Engineer: The target is a DUF4160 domain-containing protein from Granulicella, possibly just one domain of it.

Target sequence: MPTILRFRGFNIMVFTDDHEPAHIHARGRGVQAVFLLNCAGGPVLLQRSEGTTVAEEAALARFITENRAILCEAWEELHGHTRSA

Starting antibody Fv: VH: QVQLVQSGAEVKKPGSSVKVSCKASGGTFKILAVSWVRQAPGQGLEWMGGIVLINGKTNYAQKFQGRVTITADESTSTAYMELSSLRSEDTAVYYCARLFGGYDDDDDDDDDDEPIWGQGTTVTVSS VL: QSALTQPASVSASPGQSITISCTGTSSDVRLFRLVSWYQQHPGKAPKLLIFDVDERASGVSHRFSGSKSGNTASLTISGLQAEDEADYYCSSILSLIRTVFGTGTKVTVL

Here is the predicted structure of the unmutated complex.
């Protein structure tokens, strides 16, 4: 999986074999969380987590929100359906 | 470690086309996207375009739109850049590069995050 | 996309430190998230020095360091040596395939 950004020991990742809707995996320090991006509009939402604290999840959500533009672009490039010839 | 190996130097006439290959080799192939960059003599680095290998999605710099075609062959782990209607100002070294790191299915090694560049391909367009 | 602005040249004596700036004029919030710096000697391919703003590439001297502040990224070369005489380019990675390069800076060691 490409790591798009790094934040406080977390890799902020877009998985290549995922499905819509657009989402982000934050993985690091033996823990992980998944966030819905809402690229068309709406809030970044925690979808699920494993081992993260509430403080970490809040910080991650803020960071992902601040960086939504590049994360959504990466999602579109990996999951876009158009091939140019 | 993954390496990007490019095809050899080319000498072309104005008005012709050139196609440069970029093959990923060495270890497991986990490259998701390839970018193409050129450098004319005495000039800076210039992004031309790129391709996402798994779905063939491309993006091209406006300057090259209509003259550049970037493709990939997943079976050979190879990306291609073709530049048509060559002019003398297209004389340059052409590079392919991986800008993002490798697949992280279960890999803890951060060395996979470094951009990787091919060795470059010199294209000379003689008038 | 406009190139990132770098000073055309910088010169200093051996042992001094220099800093090369890389500045964007766009309001694109993606600029300066994923910054790389390259060194290029005449006739050679660019060599990666720094990626992810401040991470040294494998085998790169600790004399090279990267940073950013606001809409400016910086490369610092401490303890300047003769072999550091080269061209230096910044880049900002905007997506998996899109990047923008700086205009380049020639470093001369006096």
């Amino acid at each position: 999986m490409p790591t798009i950004l790094r934040f406080r020991g977390f890799n902020i990742m877009v998985f290549t074999d995922d499905h819509e809707p657009a989402h982000i995996h934050a993985r690091g320090r033996g823990v992980q969380a998944v966030f819905l991006l809402n690229c068309a509009g709406g809030p970044v939402l925690l979808q699920r987590s494993e081992g993260t604290t509430v403080a970490e999840e809040a910080a991650l959500a803020r960071f992902i929100t601040e960086n939504r533009a590049i994360l959504c672009e990466a999602w579109e490039e990996l999951h876009g359906h158009t091939r140019s010839a | 470690q993954v390496q990007l190996v490019q095809s050899g130097a080319e000498v072309k006439k104005p008005g012709s086309s050139v196609k440069v290959s970029c093959k990923a080799s060495g270890g497991t192939f986990k490259i998701l996207a390839v970018s193409w960059v050129r450098q004319a003599p005495g000039q800076g680095l210039e992004w031309m375009g790129g391709i996402v290998l798994i779905n063939g999605k491309t993006n091209y710099a406006q300057k090259f739109q209509g003259r550049v075609t970037i493709t990939a062959d997943e079976s050979t782990s190879t990306a291609y850049m073709e530049l048509s209607s060559l002019r003398s100002e297209d004389t340059a070294v052409y590079y392919c590069a991986r800008l993002f790191g490798g697949y992280d299915d279960d890999d803890d090694d951060d060395d996979d995050d470094e951009p990787i560049w091919g060795q470059g391909t010199t294209v000379t367009v003689s008038s | 996309q406009s190139a990132l602005t770098q000073p055309a040249s910088v010169s200093a004596s051996p042992g001094q430190s220099i800093t090369i700036s890389c500045t964007g004029t766009s309001s694109d919030v993606r600029l300066f998230r994923l910054v790389s710096w390259y060194q290029q000697h005449p006739g050679k391919a660019p060599k990666l020095l720094i990626f992810d703003v401040d991470e040294r590439a494998s085998g790169v001297s600790h004399r090279f360091s990267g940073s950013k502040s606001g809409n400016t990224a910086s490369l610092t070369i401490s303890g300047l040596q003769a072999e550091d005489e080269a061209d230096y380019y910044c880049s900002s990675i905007l997506s998996l395939i899109r990047t923008v390069f700086g205009t380049g800076t020639k470093v001369t060691v006096l």

How does this design sit?

Analyst: Every structure and every effect on binding here is a computational prediction, and nothing is measured. Numbering runs sequentially along each chain.

The light chain lies along a target helix: Arg30 meets Ala69 and Ile70, Arg33 hydrogen-bonds to Asn67, and Leu34 reaches both Ile70 and the strand residue Leu5. Light Ser95 and Leu96 hydrogen-bond to target Glu77. The heavy chain's CDR-H2 holds the end of that helix, while heavy Leu32, Phe100 and Tyr103 cover the patch around target Pro2, Ile4 and Thr16. Heavy Asp110 and Asp113 form salt bridges with target Arg6.

Engineer: What does heavy L53P do?

Analyst: Leu53, in CDR-H2, has no lasting contact with the target. The design ties with the baseline in silico, so the swap is dropped. Proline makes no contact either, though light Ile97 now rests against target Glu77. The loop seems to tolerate a stiffer backbone here.

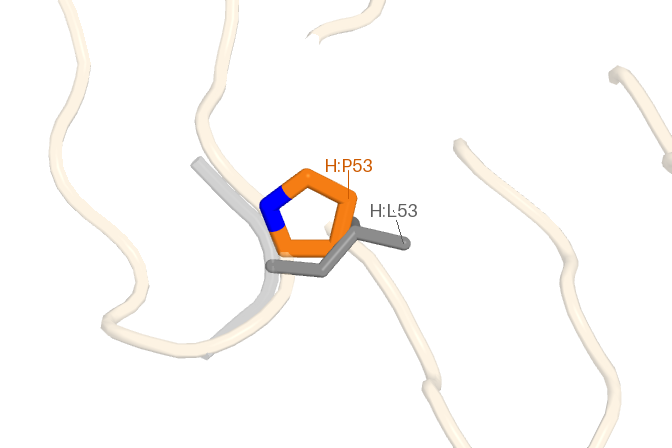
Heavy L53P has no target residue near enough to draw; close-ups show old side chains in gray, new ones in orange and target residues in blue. Dashes in these pictures mark polar contacts in a single prediction; the text counts only contacts that most of the models share.

Engineer: And light I97H?

Analyst: Ile97, in CDR-L3, only grazes target Glu77. This design underperforms in silico, and isoleucine stays. Histidine sits more fully against Glu77, and heavy Asp113 adds contact with target Arg6, so the contacts don't explain the decline.

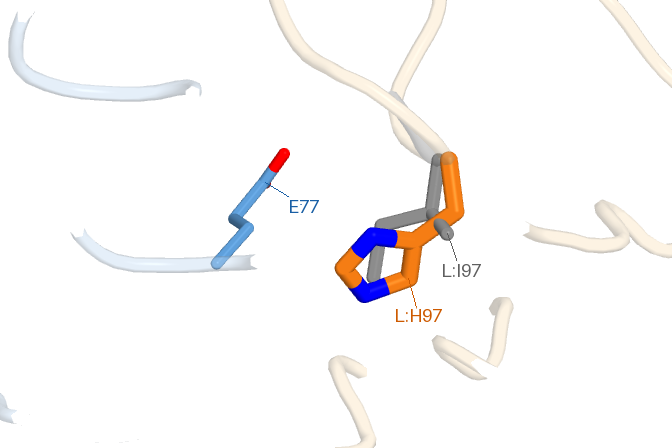
Light I97H is shown with target Glu77.

Engineer: What about light R30Y?

Analyst: Arg30, in CDR-L1, lies across target Ala69 and Ile70. The computed outcome is about the same, and the baseline stands. Tyrosine keeps Ala69 but lets go of Ile70, suggesting that neither the charge nor that contact is essential.

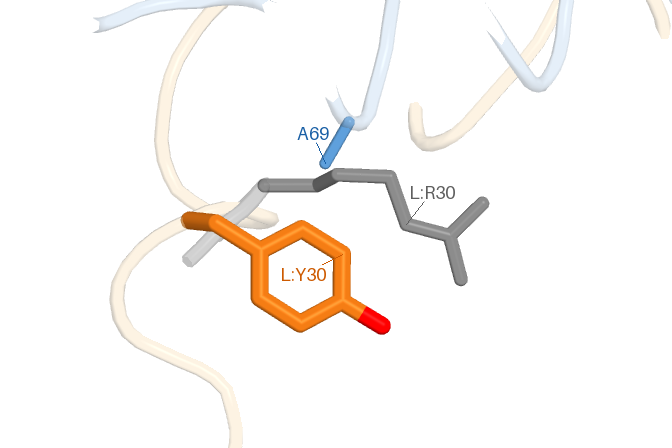
Light R30Y appears with target Ala69, the old binder overlaid on the new pose.

Engineer: How does heavy Y103I fare?

Analyst: Tyr103, in CDR-H3, leans on target Thr16. The design holds level in silico and is set aside. Isoleucine just brushes target Met1 and Pro2, and light Arg33 loses its packing against Asn67. The aromatic ring apparently contributes little.

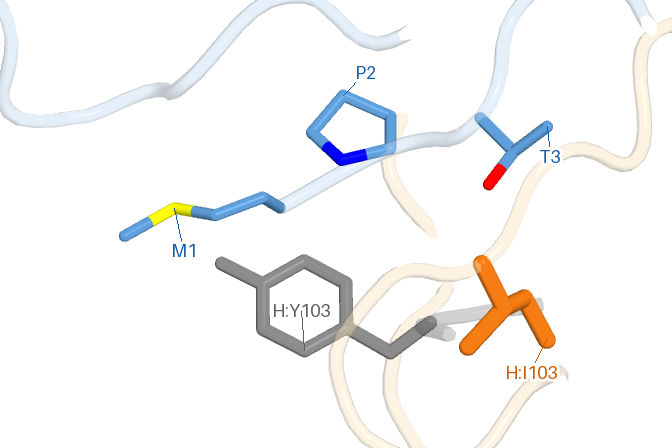
Heavy Y103I appears with target Met1, Pro2 and Thr3, the old binder overlaid on the new pose.

Engineer: What happens with light R33Q?

Analyst: Arg33, in CDR-L1, touches and hydrogen-bonds to target Asn67. In silico the two designs are comparable, so arginine remains. Glutamine hydrogen-bonds to the backbone of target Glu66 and contacts Asn67 and Ile70. One long polar side chain probably substitutes for another.

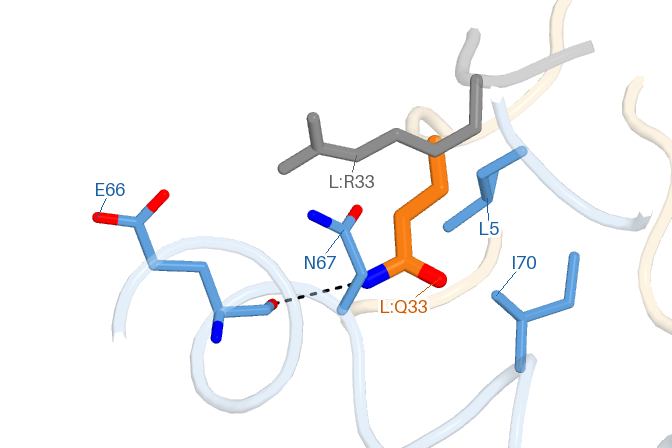
Light R33Q is shown with target Leu5, Glu66, Asn67 and Ile70.

Engineer: And light L96F?

Analyst: Leu96, in CDR-L3, nestles among target Ala74, Glu77 and Leu78, with its backbone hydrogen-bonded to Glu77. The design matches the baseline in silico and isn't adopted. Phenylalanine keeps all of that and reaches target Pro2 and Ile4. Heavy Tyr103 gains Pro2 and light Ile97 gains Glu77, but heavy Lys57 loses its hydrogen bond to the Glu76 backbone. There seems to be room for a ring without any net reward.

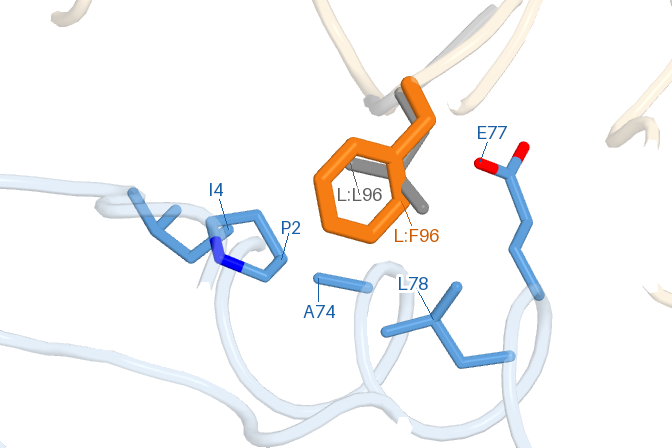
Light L96F is shown with target Pro2, Ile4, Ala74, Glu77 and Leu78.

Engineer: What about light L96M at the same position?

Analyst: This replaces the same leucine against target Ala74, Glu77 and Leu78. The prediction is essentially unchanged, and leucine stays. Methionine loses Ala74 but keeps the rest, while heavy Asp104 gains a backbone hydrogen bond with target Met1 and light Ile97 meets Glu77. All three hydrophobic residues preserve the bond to Glu77 and the contact with Leu78, which may matter more than their shape.

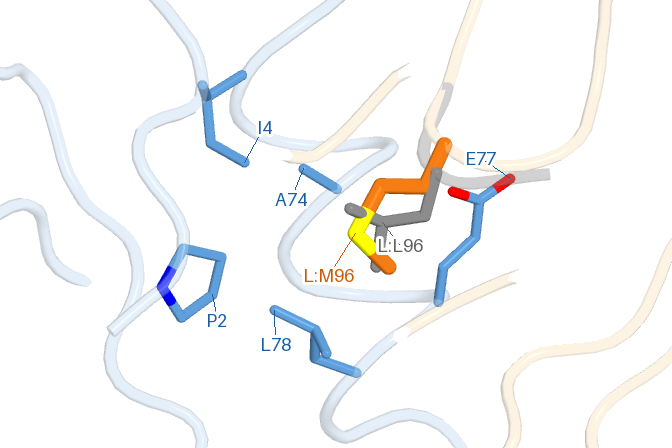
Light L96M is shown with target Pro2, Ile4, Ala74, Glu77 and Leu78.

Engineer: What does heavy G56S do?

Analyst: Gly56, in CDR-H2, has no persistent target contact. The design comes out even in silico, leaving the baseline as it is. Serine finds no partner, though heavy Tyr103 picks up target Pro2. Glycine's flexibility appears dispensable here.

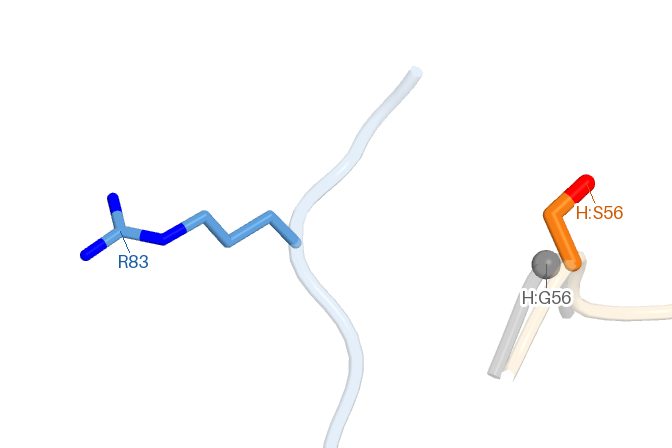
Heavy G56S is shown with target Arg83.

Engineer: And heavy I31P?

Analyst: Ile31, in CDR-H1, makes no regular contact with the target. This design outperforms in silico and becomes the baseline. Proline makes no contact either, and light Arg33 loses both its hydrogen bond and its packing with target Asn67. The contacts don't account for the gain, though proline may steady the loop that presents heavy Leu32.

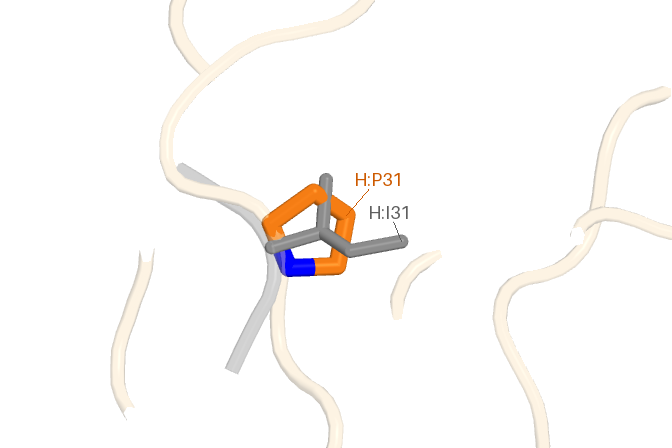
Heavy I31P has no target residue near enough to draw, and the old binder is overlaid on the new pose.

Engineer: How about heavy F100L?

Analyst: In this baseline, Phe100 of CDR-H3 touches target Ile4 and Ile70. With leucine the design outperforms in silico, and the swap is carried forward. Leucine contacts only Ile4. A smaller aliphatic side chain may fit this hydrophobic spot between strand and helix more comfortably than a ring.

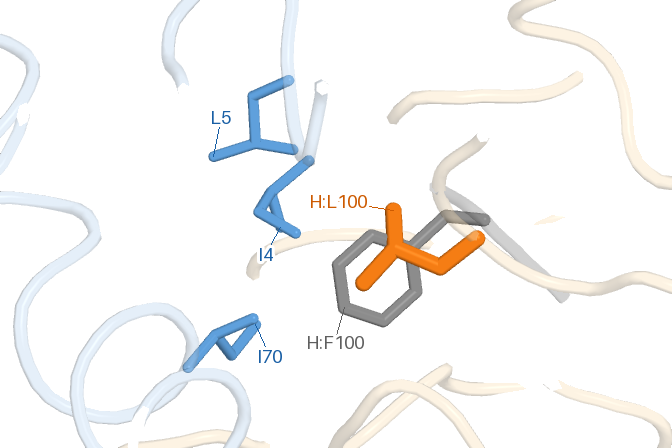
Heavy F100L is shown with target Ile4, Leu5 and Ile70.

Engineer: What comes of light L94R?

Analyst: Leu94, in CDR-L3, only skims target Ile70 and Glu73. The design outperforms the baseline in silico and replaces it. Arginine is just as marginal, but the neighbors shift. Light Leu31 takes over target Ala69 and Ile70 from light Arg30, which also gives up a salt bridge to Glu73, and light Ile97 settles against Glu77. The benefit may be indirect, through that rearrangement or through positive charge near an acidic helix.

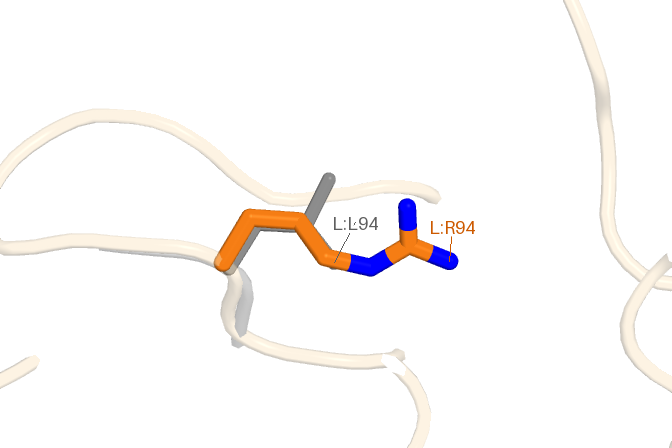
Light L94R is shown with no target residue near enough to draw.

Engineer: And heavy L32F?

Analyst: Leu32, in CDR-H1, rests on target Pro2. This design underperforms by a wide margin in silico and is discarded. Phenylalanine touches target Met1, Pro2 and Thr16, and heavy Asp104 gains contact with Met13 and a salt bridge to Arg27. Meanwhile, light Arg33 loses its packing against Glu66 and Ile70. The bulkier ring may disturb how the two chains sit on the target, despite the added contacts.

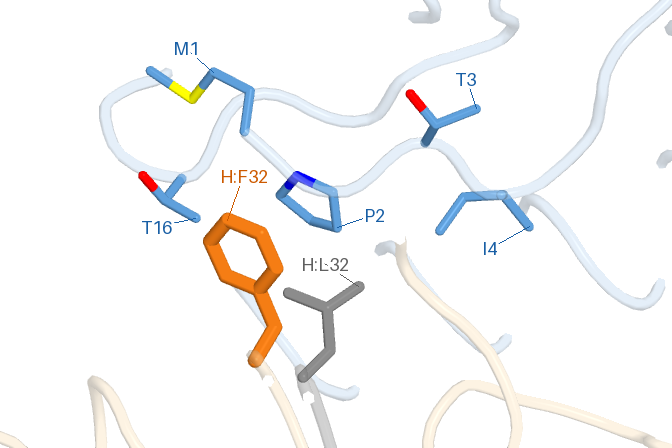
Heavy L32F is shown with target Met1, Pro2, Thr3, Ile4 and Thr16.

Engineer: What about heavy D106S?

Analyst: Asp106, within the acidic run of CDR-H3, has no stable target partner. The swap is neutral in silico and isn't kept. Serine has no partner either, so this particular charge seems unimportant.

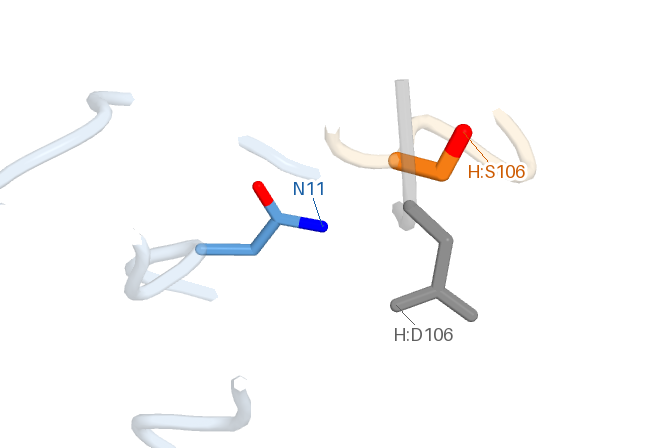
Heavy D106S is shown with target Asn11.

Engineer: How does light L31V do?

Analyst: Leu31, in CDR-L1, now covers target Ala69 and Ile70. The design stays on par in silico, and leucine is retained. The shorter valine only just reaches Ala69, and light Arg33 loses a hydrogen bond to the Glu66 backbone. As with light R30Y, this edge of the interface looks forgiving.

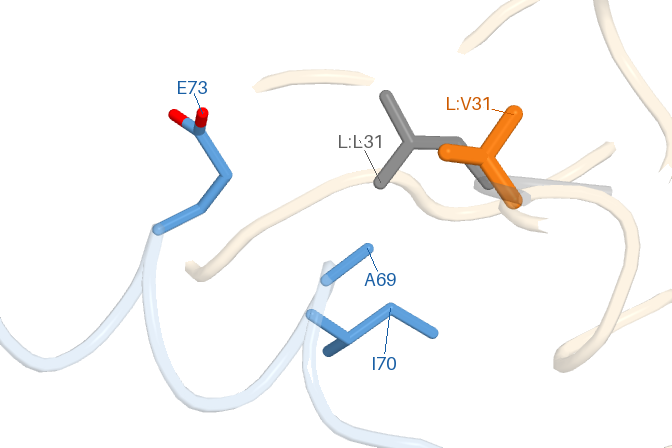
Light L31V is shown with target Ala69, Ile70 and Glu73.

Engineer: And light L34N?

Analyst: Leu34, in CDR-L1, spans target Leu5 and Ile70. In silico the design underperforms severely, so the baseline holds. Asparagine makes only faint contact with target Ile4 and Leu5, and the pose moves. Heavy Leu100 loses Ile4, heavy Gly102 loses its backbone hydrogen bond with Thr3, and light Leu31 loses Ala69, although heavy Asn59 gains a hydrogen bond to Glu77. A polar amide probably cannot replace a hydrophobic anchor between strand and helix.

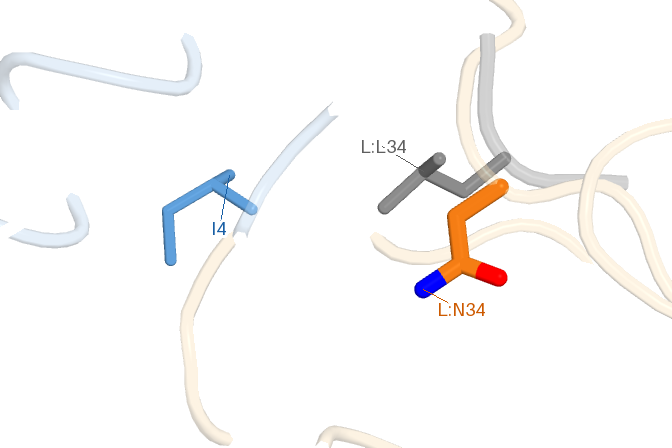
Light L34N appears with target Ile4, the old binder overlaid on the new pose.

Engineer: Which design is best overall?

Analyst: The one carrying heavy I31P+F100L and light L94R. It far outperforms the start in silico, and its interface is predicted with confidence.

Final sequence: VH: QVQLVQSGAEVKKPGSSVKVSCKASGGTFKPLAVSWVRQAPGQGLEWMGGIVLINGKTNYAQKFQGRVTITADESTSTAYMELSSLRSEDTAVYYCARLLGGYDDDDDDDDDDEPIWGQGTTVTVSS VL: QSALTQPASVSASPGQSITISCTGTSSDVRLFRLVSWYQQHPGKAPKLLIFDVDERASGVSHRFSGSKSGNTASLTISGLQAEDEADYYCSSIRSLIRTVFGTGTKVTVL

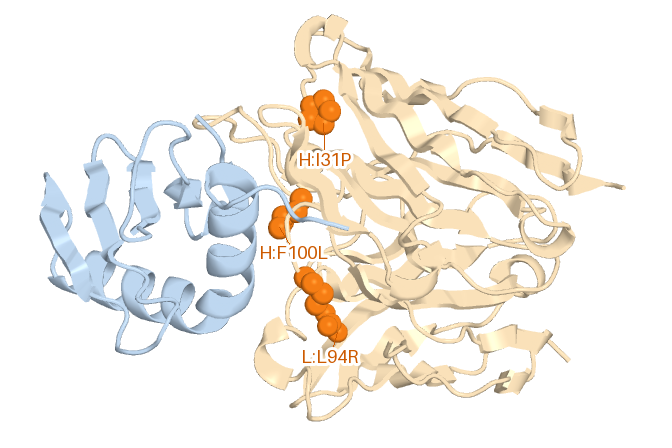
The final complex shows the target in pale blue, the binder in pale orange and the changed side chains as orange spheres.

Engineer: So what does this target want from a binder?

Analyst: The predictions favor moderately sized hydrophobic side chains at the center: light Leu34 against target Leu5 and Ile70, heavy Leu100 against Ile4, and heavy Leu32 against Pro2. Light position 96, beside target Glu77 and Leu78, accepts leucine, phenylalanine or methionine.

Polar contacts surround that core in the final model. Light Ser95 and the light Leu96 backbone hydrogen-bond to target Glu77, heavy Asn55 to the backbone of Glu77 and Leu78, and heavy Gly102 to the backbone of Thr3. Heavy Asp113 pairs with target Arg6, and light Arg98 with Glu73, though no swap tests those charges. Heavy Pro31 and light Arg94 are also favored, despite making little or no direct contact.

The predictions argue strongly against asparagine at light 34 and phenylalanine at heavy 32, and also against histidine at light 97. They favor a side chain that fits over one that simply touches more of the target.